Changing a nanobody against a DUF4404 family protein

The target is a DUF4404 family protein from the Bacteroidota/Chlorobiota group, or possibly one domain of it.

Target sequence: MKNTLQEIKDKLTLENAINEDKKRELLALLEELEGEMGIAGSGDEMRNISSQVKRSTEEVIKEEKDPDLIEKVLGDLKDSVTEFEVSHPKLFEKVNNISAMLASMGI

Starting nanobody, numbered sequentially along the chain: QVQLVESGGGLVQAGGSLRLSCAASGSIAGALYLGWYRQAPGKQRELVAAILDTGFTNYADSVKGRFTLSRDNAKNTVYLQMNSLKPEDTAVYYCNVWIDGFYWGQGTQVTVSS

A model of the two together, with the target as the first chain:
Amino acid sequence: MKNTLQEIKDKLTLENAINEDKKRELLALLEELEGEMGIAGSGDEMRNISSQVKRSTEEVIKEEKDPDLIEKVLGDLKDSVTEFEVSHPKLFEKVNNISAMLASMGI
Amino acid sequence: QVQLVESGGGLVQAGGSLRLSCAASGSIAGALYLGWYRQAPGKQRELVAAILDTGFTNYADSVKGRFTLSRDNAKNTVYLQMNSLKPEDTAVYYCNVWIDGFYWGQGTQVTVSS
């Protein structure tokens, strides 16, 4: 089964409406997150984080965006990693980096 | 709870400059995202400029080379320097920051006349 982050990266790669610098930066951040999630292990928490990254990215790349929904889903994404700030600070950092990038694109 | 207050808007002739300020009631040093958006009457809100905690800057193509976003963490203030202003830059400009949540200012009107 292709993992959730790979699905997002594939979708972004094919997206032609996104500025190339923004696409490249977001793809790089997703690669880094994938690495940190591999270190953190598997489980429901990692599945939830991946799901929230996918949801947030999909809303941001829509042609007609809903900024209020985007703010909500980014808040949910940030909440999904709050408990990891101390135990997995790099994971927390990478989710925050992705969240900030998505916010700059969609709200 | 962070409050944002924009200032520095006004009426200016085309080719002129303005500097917008966004004063925050709390620290912005740890912000994930600092940005400026604008909305003209009857149009969708659009990004003008943002700076991320990674250092990545995101400028709208229409303002690249003319507008510069900066911040002063000691003063908890975000700035937008707007040079070579054009009538199409006329809009209400909003400051936005993301710290523990998203915070928006009330907006400041910028009007560029010919």

All structures and binding effects here are computed estimates, untested by experiment.

1. Problem: Would p.Tyr33Thr with p.Asp100Asn loosen the grip of the starting nanobody, our first reference? Solution: Yes, it is predicted to loosen. In CDR1, Tyr33 lies against target Ala103 and Ser104, while the shorter threonine meets Ala100 instead. The nanobody's CDR3 position 100 only grazes target Lys78 either way. Neither change can be blamed separately.

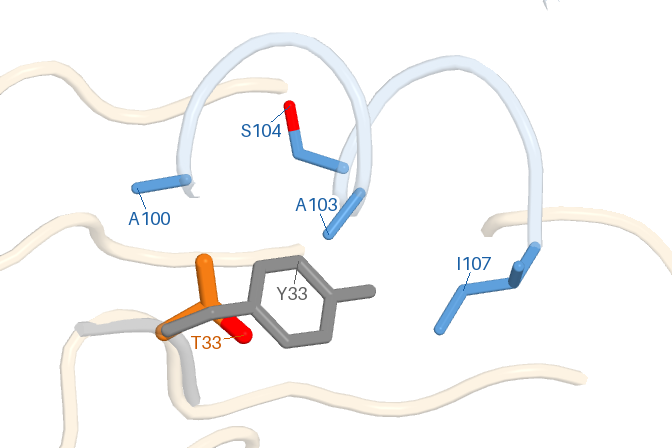
The p.Tyr33Thr change near target Ala100, Ala103 and Ser104, with the old side chain gray, the new one orange and target residues blue. These views use one predicted model apiece and draw its polar contacts as dashes; a bond that most other predictions lack is treated as absent in the text.

2. Problem: Is p.Trp98Leu a gain or a loss for binding? Solution: A predicted loss. Trp98 in CDR3 spans target Leu74, Lys78, Ser99, Ala100 and Ala103. Leucine keeps only Lys78 and Ala100, and the nanobody's Leu32 also leaves Lys78. Leucine is hydrophobic too, but seems too small to cover this patch between helices.

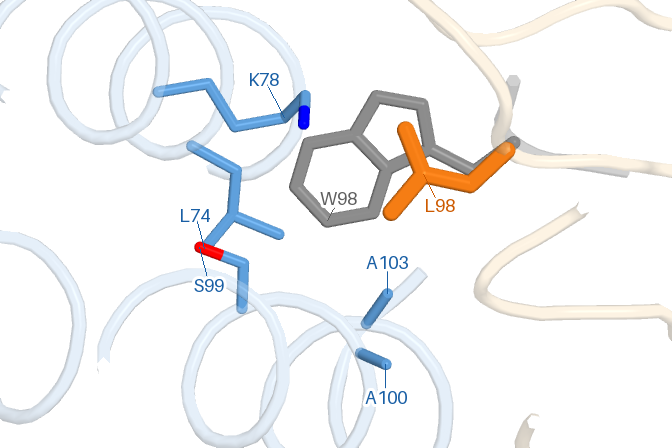
The p.Trp98Leu change among target Leu74, Lys78, Ser99, Ala100 and Ala103.

3. Problem: True or false: with p.Phe56Arg and p.Asn96Ile, the nanobody binds less well than the reference. Solution: True, and by a wide predicted margin. Phe56 in CDR2 normally rests against target Glu25 and Met101, while the nanobody's Asn96 in CDR3 just brushes target Ile107. The variant finds no dependable binding position, so its contacts are unknown. Losing the ring beside methionine may hurt, but either change could be responsible.

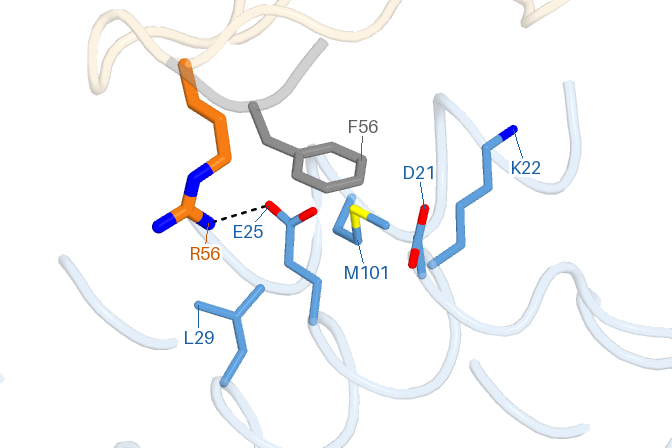
The p.Phe56Arg change near target Lys22, Glu25 and Met101.

4. Problem: Would a p.Thr54Arg variant lose its hold on the target? Solution: Yes, the modelled hold weakens sharply. Thr54 in CDR2 sits against target Asn97, and with arginine the complex can no longer be placed reliably. A long, charged side chain may not fit where compact threonine does.

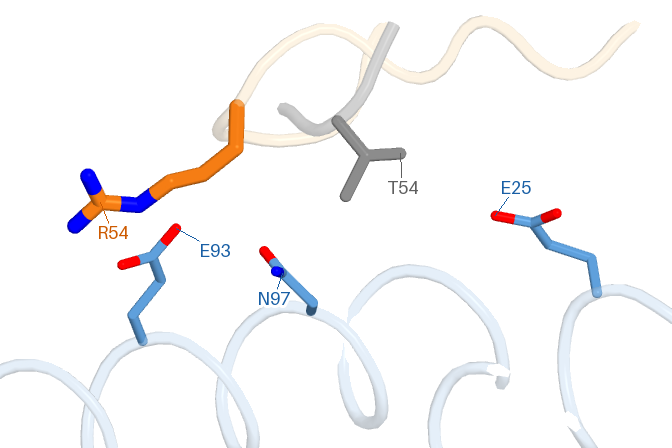
The p.Thr54Arg change near target Glu25, Glu93 and Asn97.

5. Problem: Does p.Leu32Tyr help or hurt binding? Solution: It is expected to hurt. Leu32 in CDR1 touches target Lys78 and Asn96, and tyrosine keeps only Asn96. The nanobody's Trp98 gains a hydrogen bond to that same asparagine but comes away from target Ala100 and Ala103. The larger ring seems to disturb the packing around it.

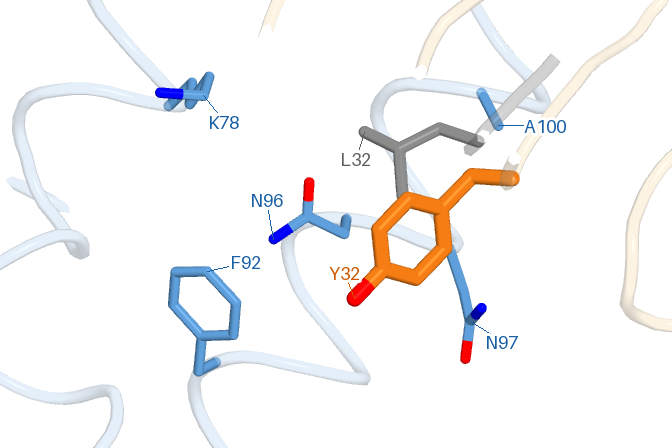
The p.Leu32Tyr change near target Lys78, Asn96 and Ala100.

6. Problem: True or false: p.Asp53Asn leaves binding weaker than in the reference. Solution: False, predicted binding improves, and this variant becomes the reference. Aspartate and asparagine at this CDR2 position both hydrogen-bond to target Asn97, so the contacts do not explain the gain. One possibility is that a neutral amide costs less to withdraw from water than a charged carboxylate.

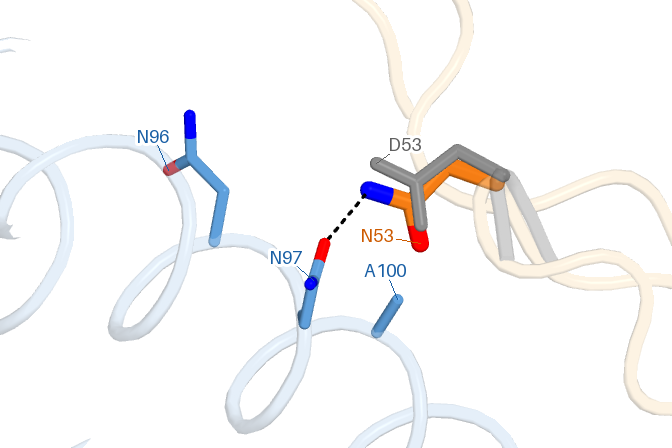
The p.Asp53Asn change beside target Asn96, Asn97 and Ala100.

7. Problem: If p.Phe102Tyr were added, would the grip slacken? Solution: Yes, considerably, in the prediction. Phe102 in CDR3 lies against target Glu71, Leu74, Ala103 and Ile107, and tyrosine loses Leu74. The nanobody's Leu32 and Trp98 both leave target Lys78, and framework Tyr37 loses its hydrogen bond to the backbone of target Ile107. The added hydroxyl forms no hydrogen bond with the target here, so it may be burying a polar group without compensation.

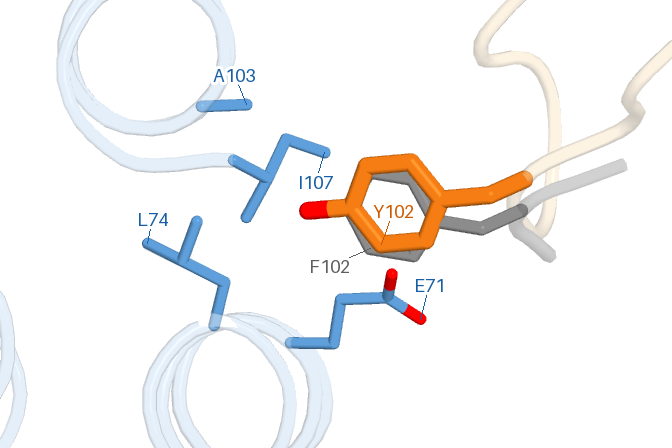
The p.Phe102Tyr change among target Glu71, Leu74, Ala103 and Ile107.

8. Problem: Would you call p.Leu32Val a gain or a loss? Solution: Seemingly a loss, going by the model. Valine keeps target Asn96 and picks up Ala100, but no longer reaches Lys78. With both a larger and a smaller residue faring worse, leucine's size and shape appear to suit this spot.

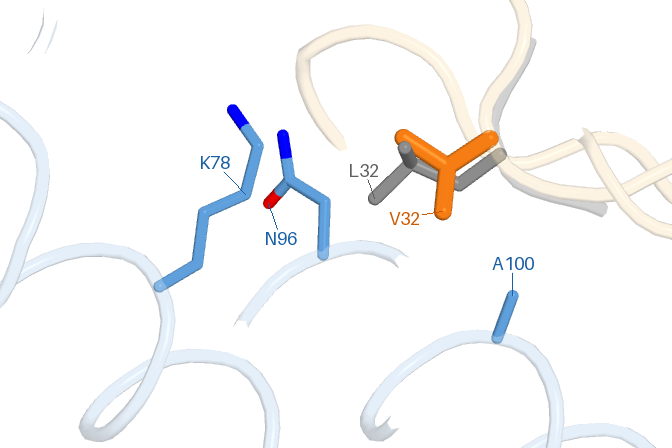
The p.Leu32Val change near target Lys78, Asn96 and Ala100.

9. Problem: True or false: p.Trp98Met with p.Phe102Tyr falls short of the reference. Solution: True, it is predicted to bind less well. Methionine touches target Ser99 and Ala100, giving up tryptophan's contacts with Leu74, Lys78 and Ala103, while Tyr102 keeps phenylalanine's partners. A new salt bridge from framework Lys64 to target Asp21 does not make up the difference. A flexible chain is probably a poor substitute for a broad ring, though the pair falls less far than p.Phe102Tyr alone.

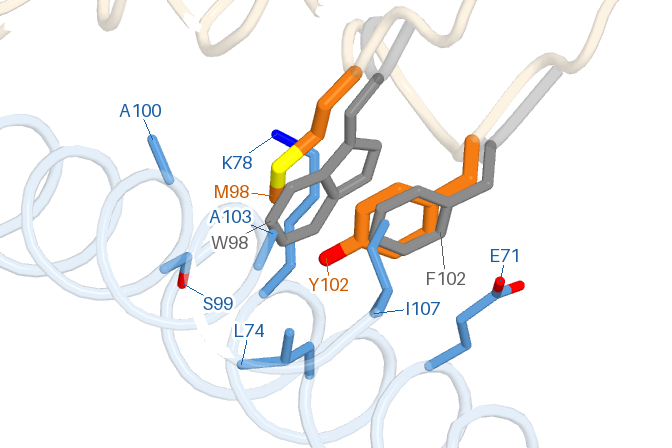
The p.Trp98Met and p.Phe102Tyr changes among target Glu71, Leu74, Lys78, Ser99 and Ala103.

10. Problem: Would p.Ile99Leu with p.Phe102Tyr cost the nanobody some grip? Solution: Yes, the computed grip loosens. CDR3 position 99 goes from skimming target Lys78 to bonding with it through the nanobody's backbone. However, Tyr102 loses target Leu74 and Ala103, Trp98 also loses Leu74, and framework Trp104 loses its hydrogen bond to target Glu71. The lost hydrophobic packing plausibly outweighs the new bond.

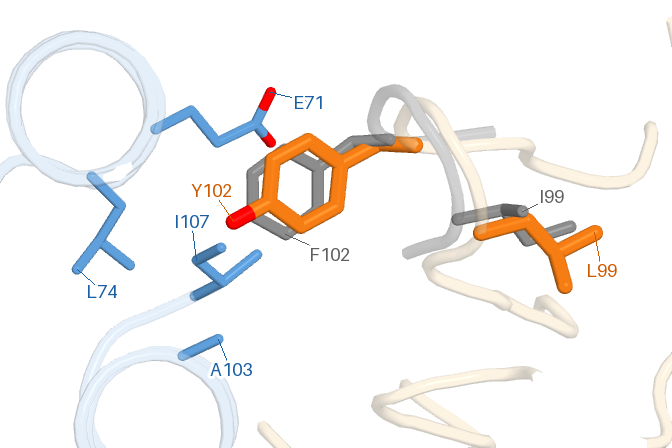
The p.Ile99Leu and p.Phe102Tyr variant near target Glu71, Leu74, Ala103 and Ile107.

11. Problem: Is binding better or worse off with p.Phe56Pro? Solution: Much worse off, the prediction says. No trustworthy arrangement of the complex emerges. Proline removes the ring that covers target Glu25 and Met101 and also constrains the CDR2 backbone, and either effect could matter. Both variants lacking Phe56 fare badly, which suggests the ring is valuable.

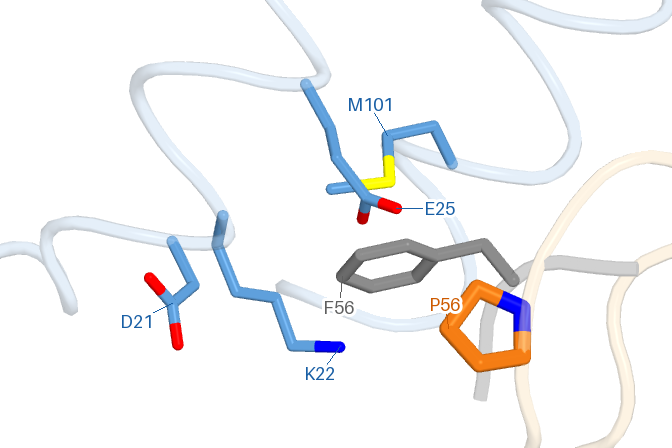
The p.Phe56Pro change near target Lys22, Glu25 and Met101.

12. Problem: True or false: with p.Leu52Lys, the nanobody no longer matches the reference. Solution: True, predicted binding falls steeply. Leu52 in CDR2 nestles against target Ala100 and Met101, whereas the lysine variant has no convincing docked position. Pushing a charge against these nonpolar side chains is likely to be costly.

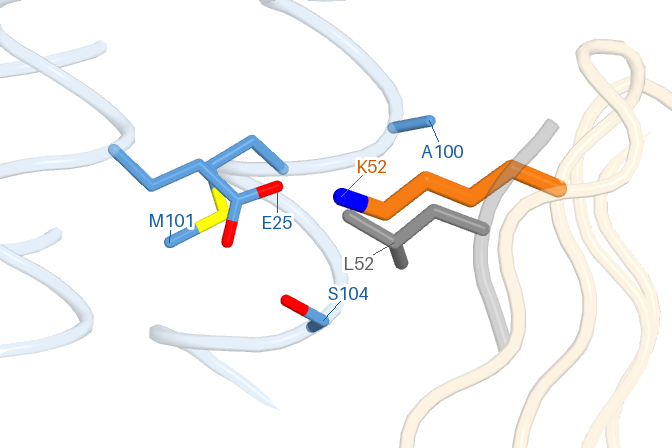
The p.Leu52Lys change near target Glu25, Ala100, Met101 and Ser104.

13. Problem: Would p.Trp98His weaken the nanobody's hold? Solution: Yes, greatly, as modelled. Histidine merely grazes target Ser99 and loses Leu74, Lys78 and Ala103. New hydrogen bonds elsewhere, including framework Asp61 to target Asn19, do not compensate. Taken with leucine and methionine, this small polar ring suggests that the site needs tryptophan's large hydrophobic face.

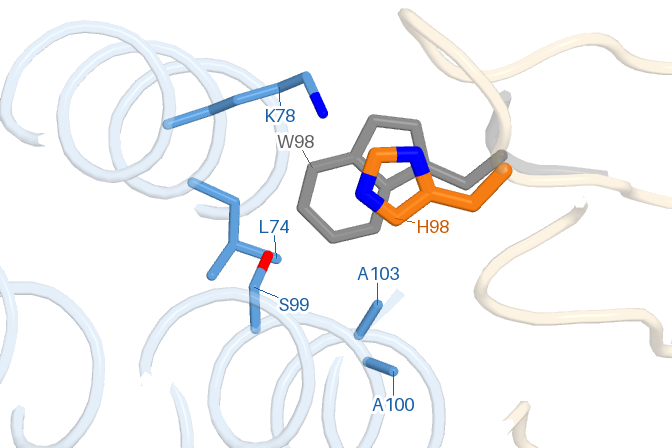
The p.Trp98His change among target Leu74, Lys78, Ser99 and Ala103.

14. Problem: Do p.Leu32Gly and p.Tyr33Phe add up to a gain or a loss? Solution: A computed loss. Glycine gives up target Lys78 and Asn96 and scarcely reaches Ala100, while Phe33 keeps target Ser104 and trades Ala103 for Ile107. Framework Tyr37 and Trp104 also lose hydrogen bonds to the target. Removing leucine's side chain is a plausible cause, but this pair does not isolate it.

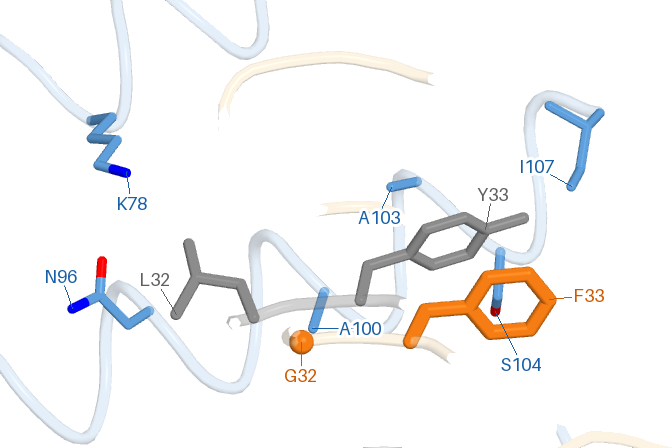
The p.Leu32Gly and p.Tyr33Phe changes near target Lys78, Asn96, Ala103, Ser104 and Ile107.

15. Problem: True or false: p.Tyr33Ala with p.Phe102Tyr binds less well than the reference. Solution: False, it is predicted to bind better and becomes the reference, keeping Asn53. Ala33 gives up target Ala103 and Ser104 and only brushes Ala100. Tyr102 loses target Leu74, but now hydrogen-bonds to the backbone of target Ala103 and, through its own backbone, to target Glu71. The nanobody's Tyr59 and Asp61 gain bonds to target Lys22 and Asn19, respectively, although Leu32 and Trp98 leave target Lys78. Since p.Phe102Tyr alone does badly, Ala33 makes the difference, perhaps by letting the nanobody settle where the tyrosine can bond. Ala33 is never tried alone.

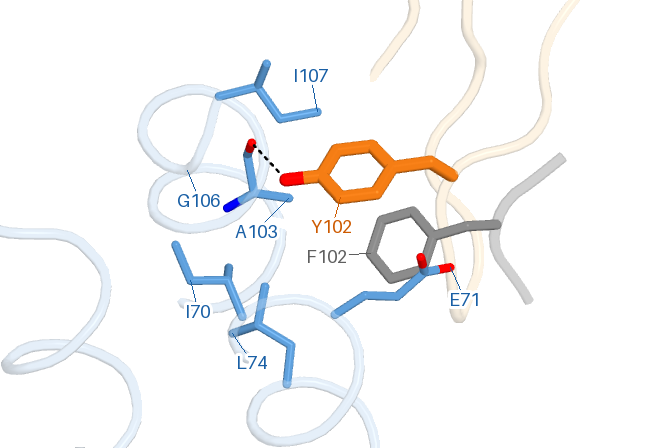
The p.Phe102Tyr change among target Glu71, Leu74, Ala103 and Ile107.

16. Problem: Would the nanobody lose grip with p.Asn58Tyr? Solution: Yes, a great deal of its predicted grip. Asn58 in CDR2 fits against target Lys22 and Ser104 and hydrogen-bonds to both. With tyrosine, the binding position becomes uncertain. A bulky ring probably cannot reproduce the small amide's bonding geometry.

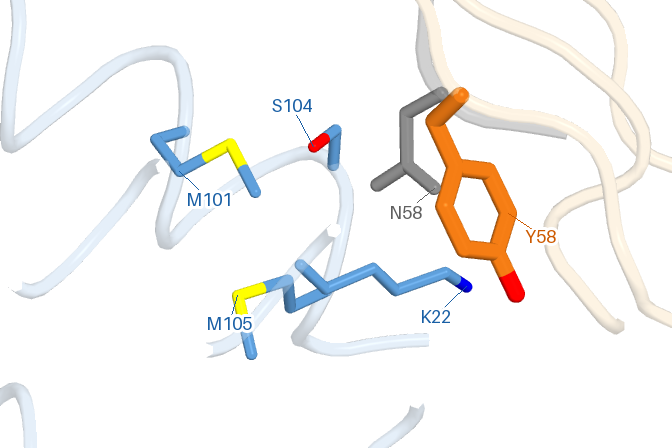
The p.Asn58Tyr change laid onto the earlier design's pose, near target Lys22, Met101 and Ser104.

17. Problem: Is p.Asn53His with p.Gly101Tyr a step forward or back? Solution: A large step back in predicted binding. His53 keeps the hydrogen bond to target Asn97. In CDR3, Gly101 skims target Glu71, while its replacement finds no lasting partner. Neighbouring Tyr102 loses its bonds to target Glu71 and Ala103, and Trp98 leaves target Leu74, although framework Arg45 gains a salt bridge to Glu71. The loop may need glycine's flexibility, but histidine could share the blame.

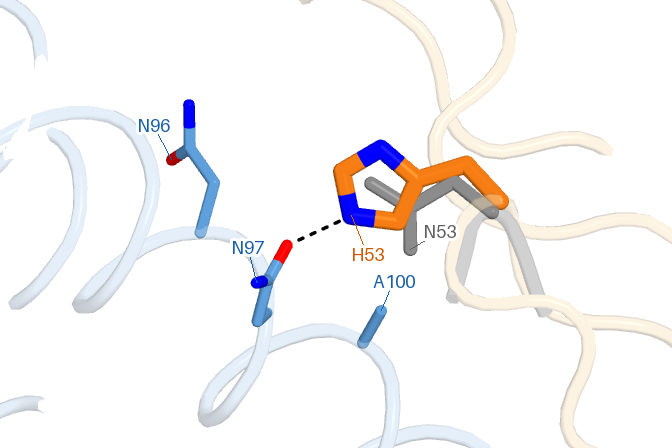
The p.Asn53His change beside target Asn96, Asn97 and Ala100.

18. Problem: True or false: p.Ala50Phe with p.Leu52Trp weakens binding. Solution: True, and severely, according to the model. In the reference's CDR2, Ala50 lightly touches target Ser104, and Leu52 meets target Ala100 and Met101. The variant yields no reliable complex. Two large rings may crowd this helix, though their separate effects are unknown.

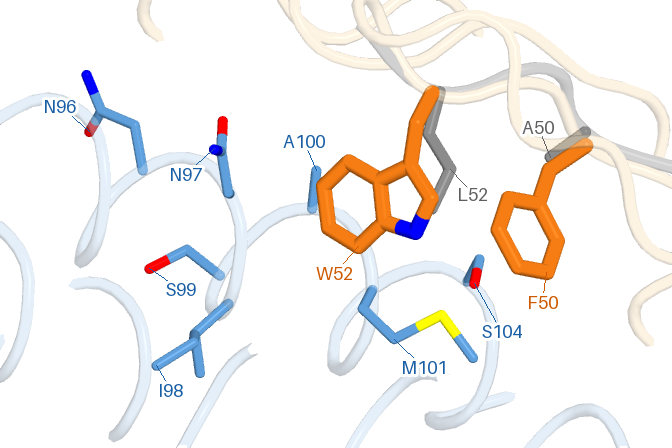
The p.Ala50Phe and p.Leu52Trp changes laid onto the earlier design's pose, near target Ala100, Met101 and Ser104.

19. Problem: Would p.Asn58Ser with p.Tyr59Asn loosen the grip? Solution: Yes, it is expected to loosen drastically. In the reference, Asn58 bonds to target Lys22 and Ser104, and the backbone of neighbouring Tyr59 bonds to Lys22. The variant cannot be positioned with any certainty. Serine may be too short to bridge those partners, or losing Tyr59 may unsettle CDR2.

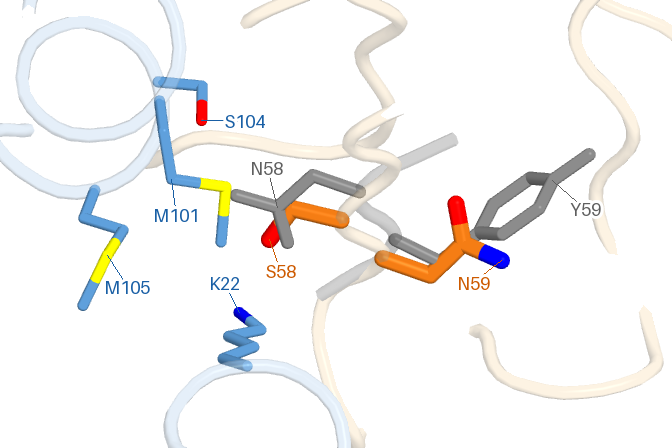
The p.Asn58Ser and p.Tyr59Asn changes laid onto the earlier design's pose, near target Lys22, Met101 and Ser104.

The best design overall is variant 15, carrying p.Tyr33Ala, p.Asp53Asn and p.Phe102Tyr. It is predicted to bind far better than the starting nanobody, with a confidently modelled interface.

Final sequence: QVQLVESGGGLVQAGGSLRLSCAASGSIAGALALGWYRQAPGKQRELVAAILNTGFTNYADSVKGRFTLSRDNAKNTVYLQMNSLKPEDTAVYYCNVWIDGYYWGQGTQVTVSS

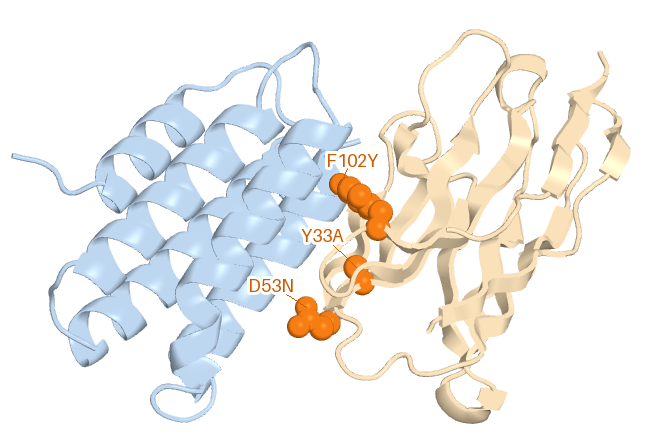
The whole final complex, with the target pale blue, the nanobody pale orange and side chains that differ from the start as orange spheres.

What does this target want from a binder? The predictions favor nonpolar side chains of the right size against its helices: Trp98 over target Leu74, Ala100 and Ala103, Leu52 against target Ala100 and Met101, Phe56 over target Glu25 and Met101, and Leu32 beside target Asn96. Framework Tyr37, Arg45 and Trp104 surround target Ile107, though changes there are untested.

At the polar sites, the predictions favor compact, neutral residues: Asn53 and Thr54 at target Asn97, and Asn58 between target Lys22 and Ser104. Tyr102, which bonds to target Glu71 and Ala103, is favored only alongside the small Ala33.

The modelled results argue against shrinking Trp98, resizing Leu32, replacing Phe56, putting long positive side chains at nanobody positions 52 or 54, and crowding CDR2 with extra rings. Keeping Gly101 also looks prudent, although that evidence comes from a paired change.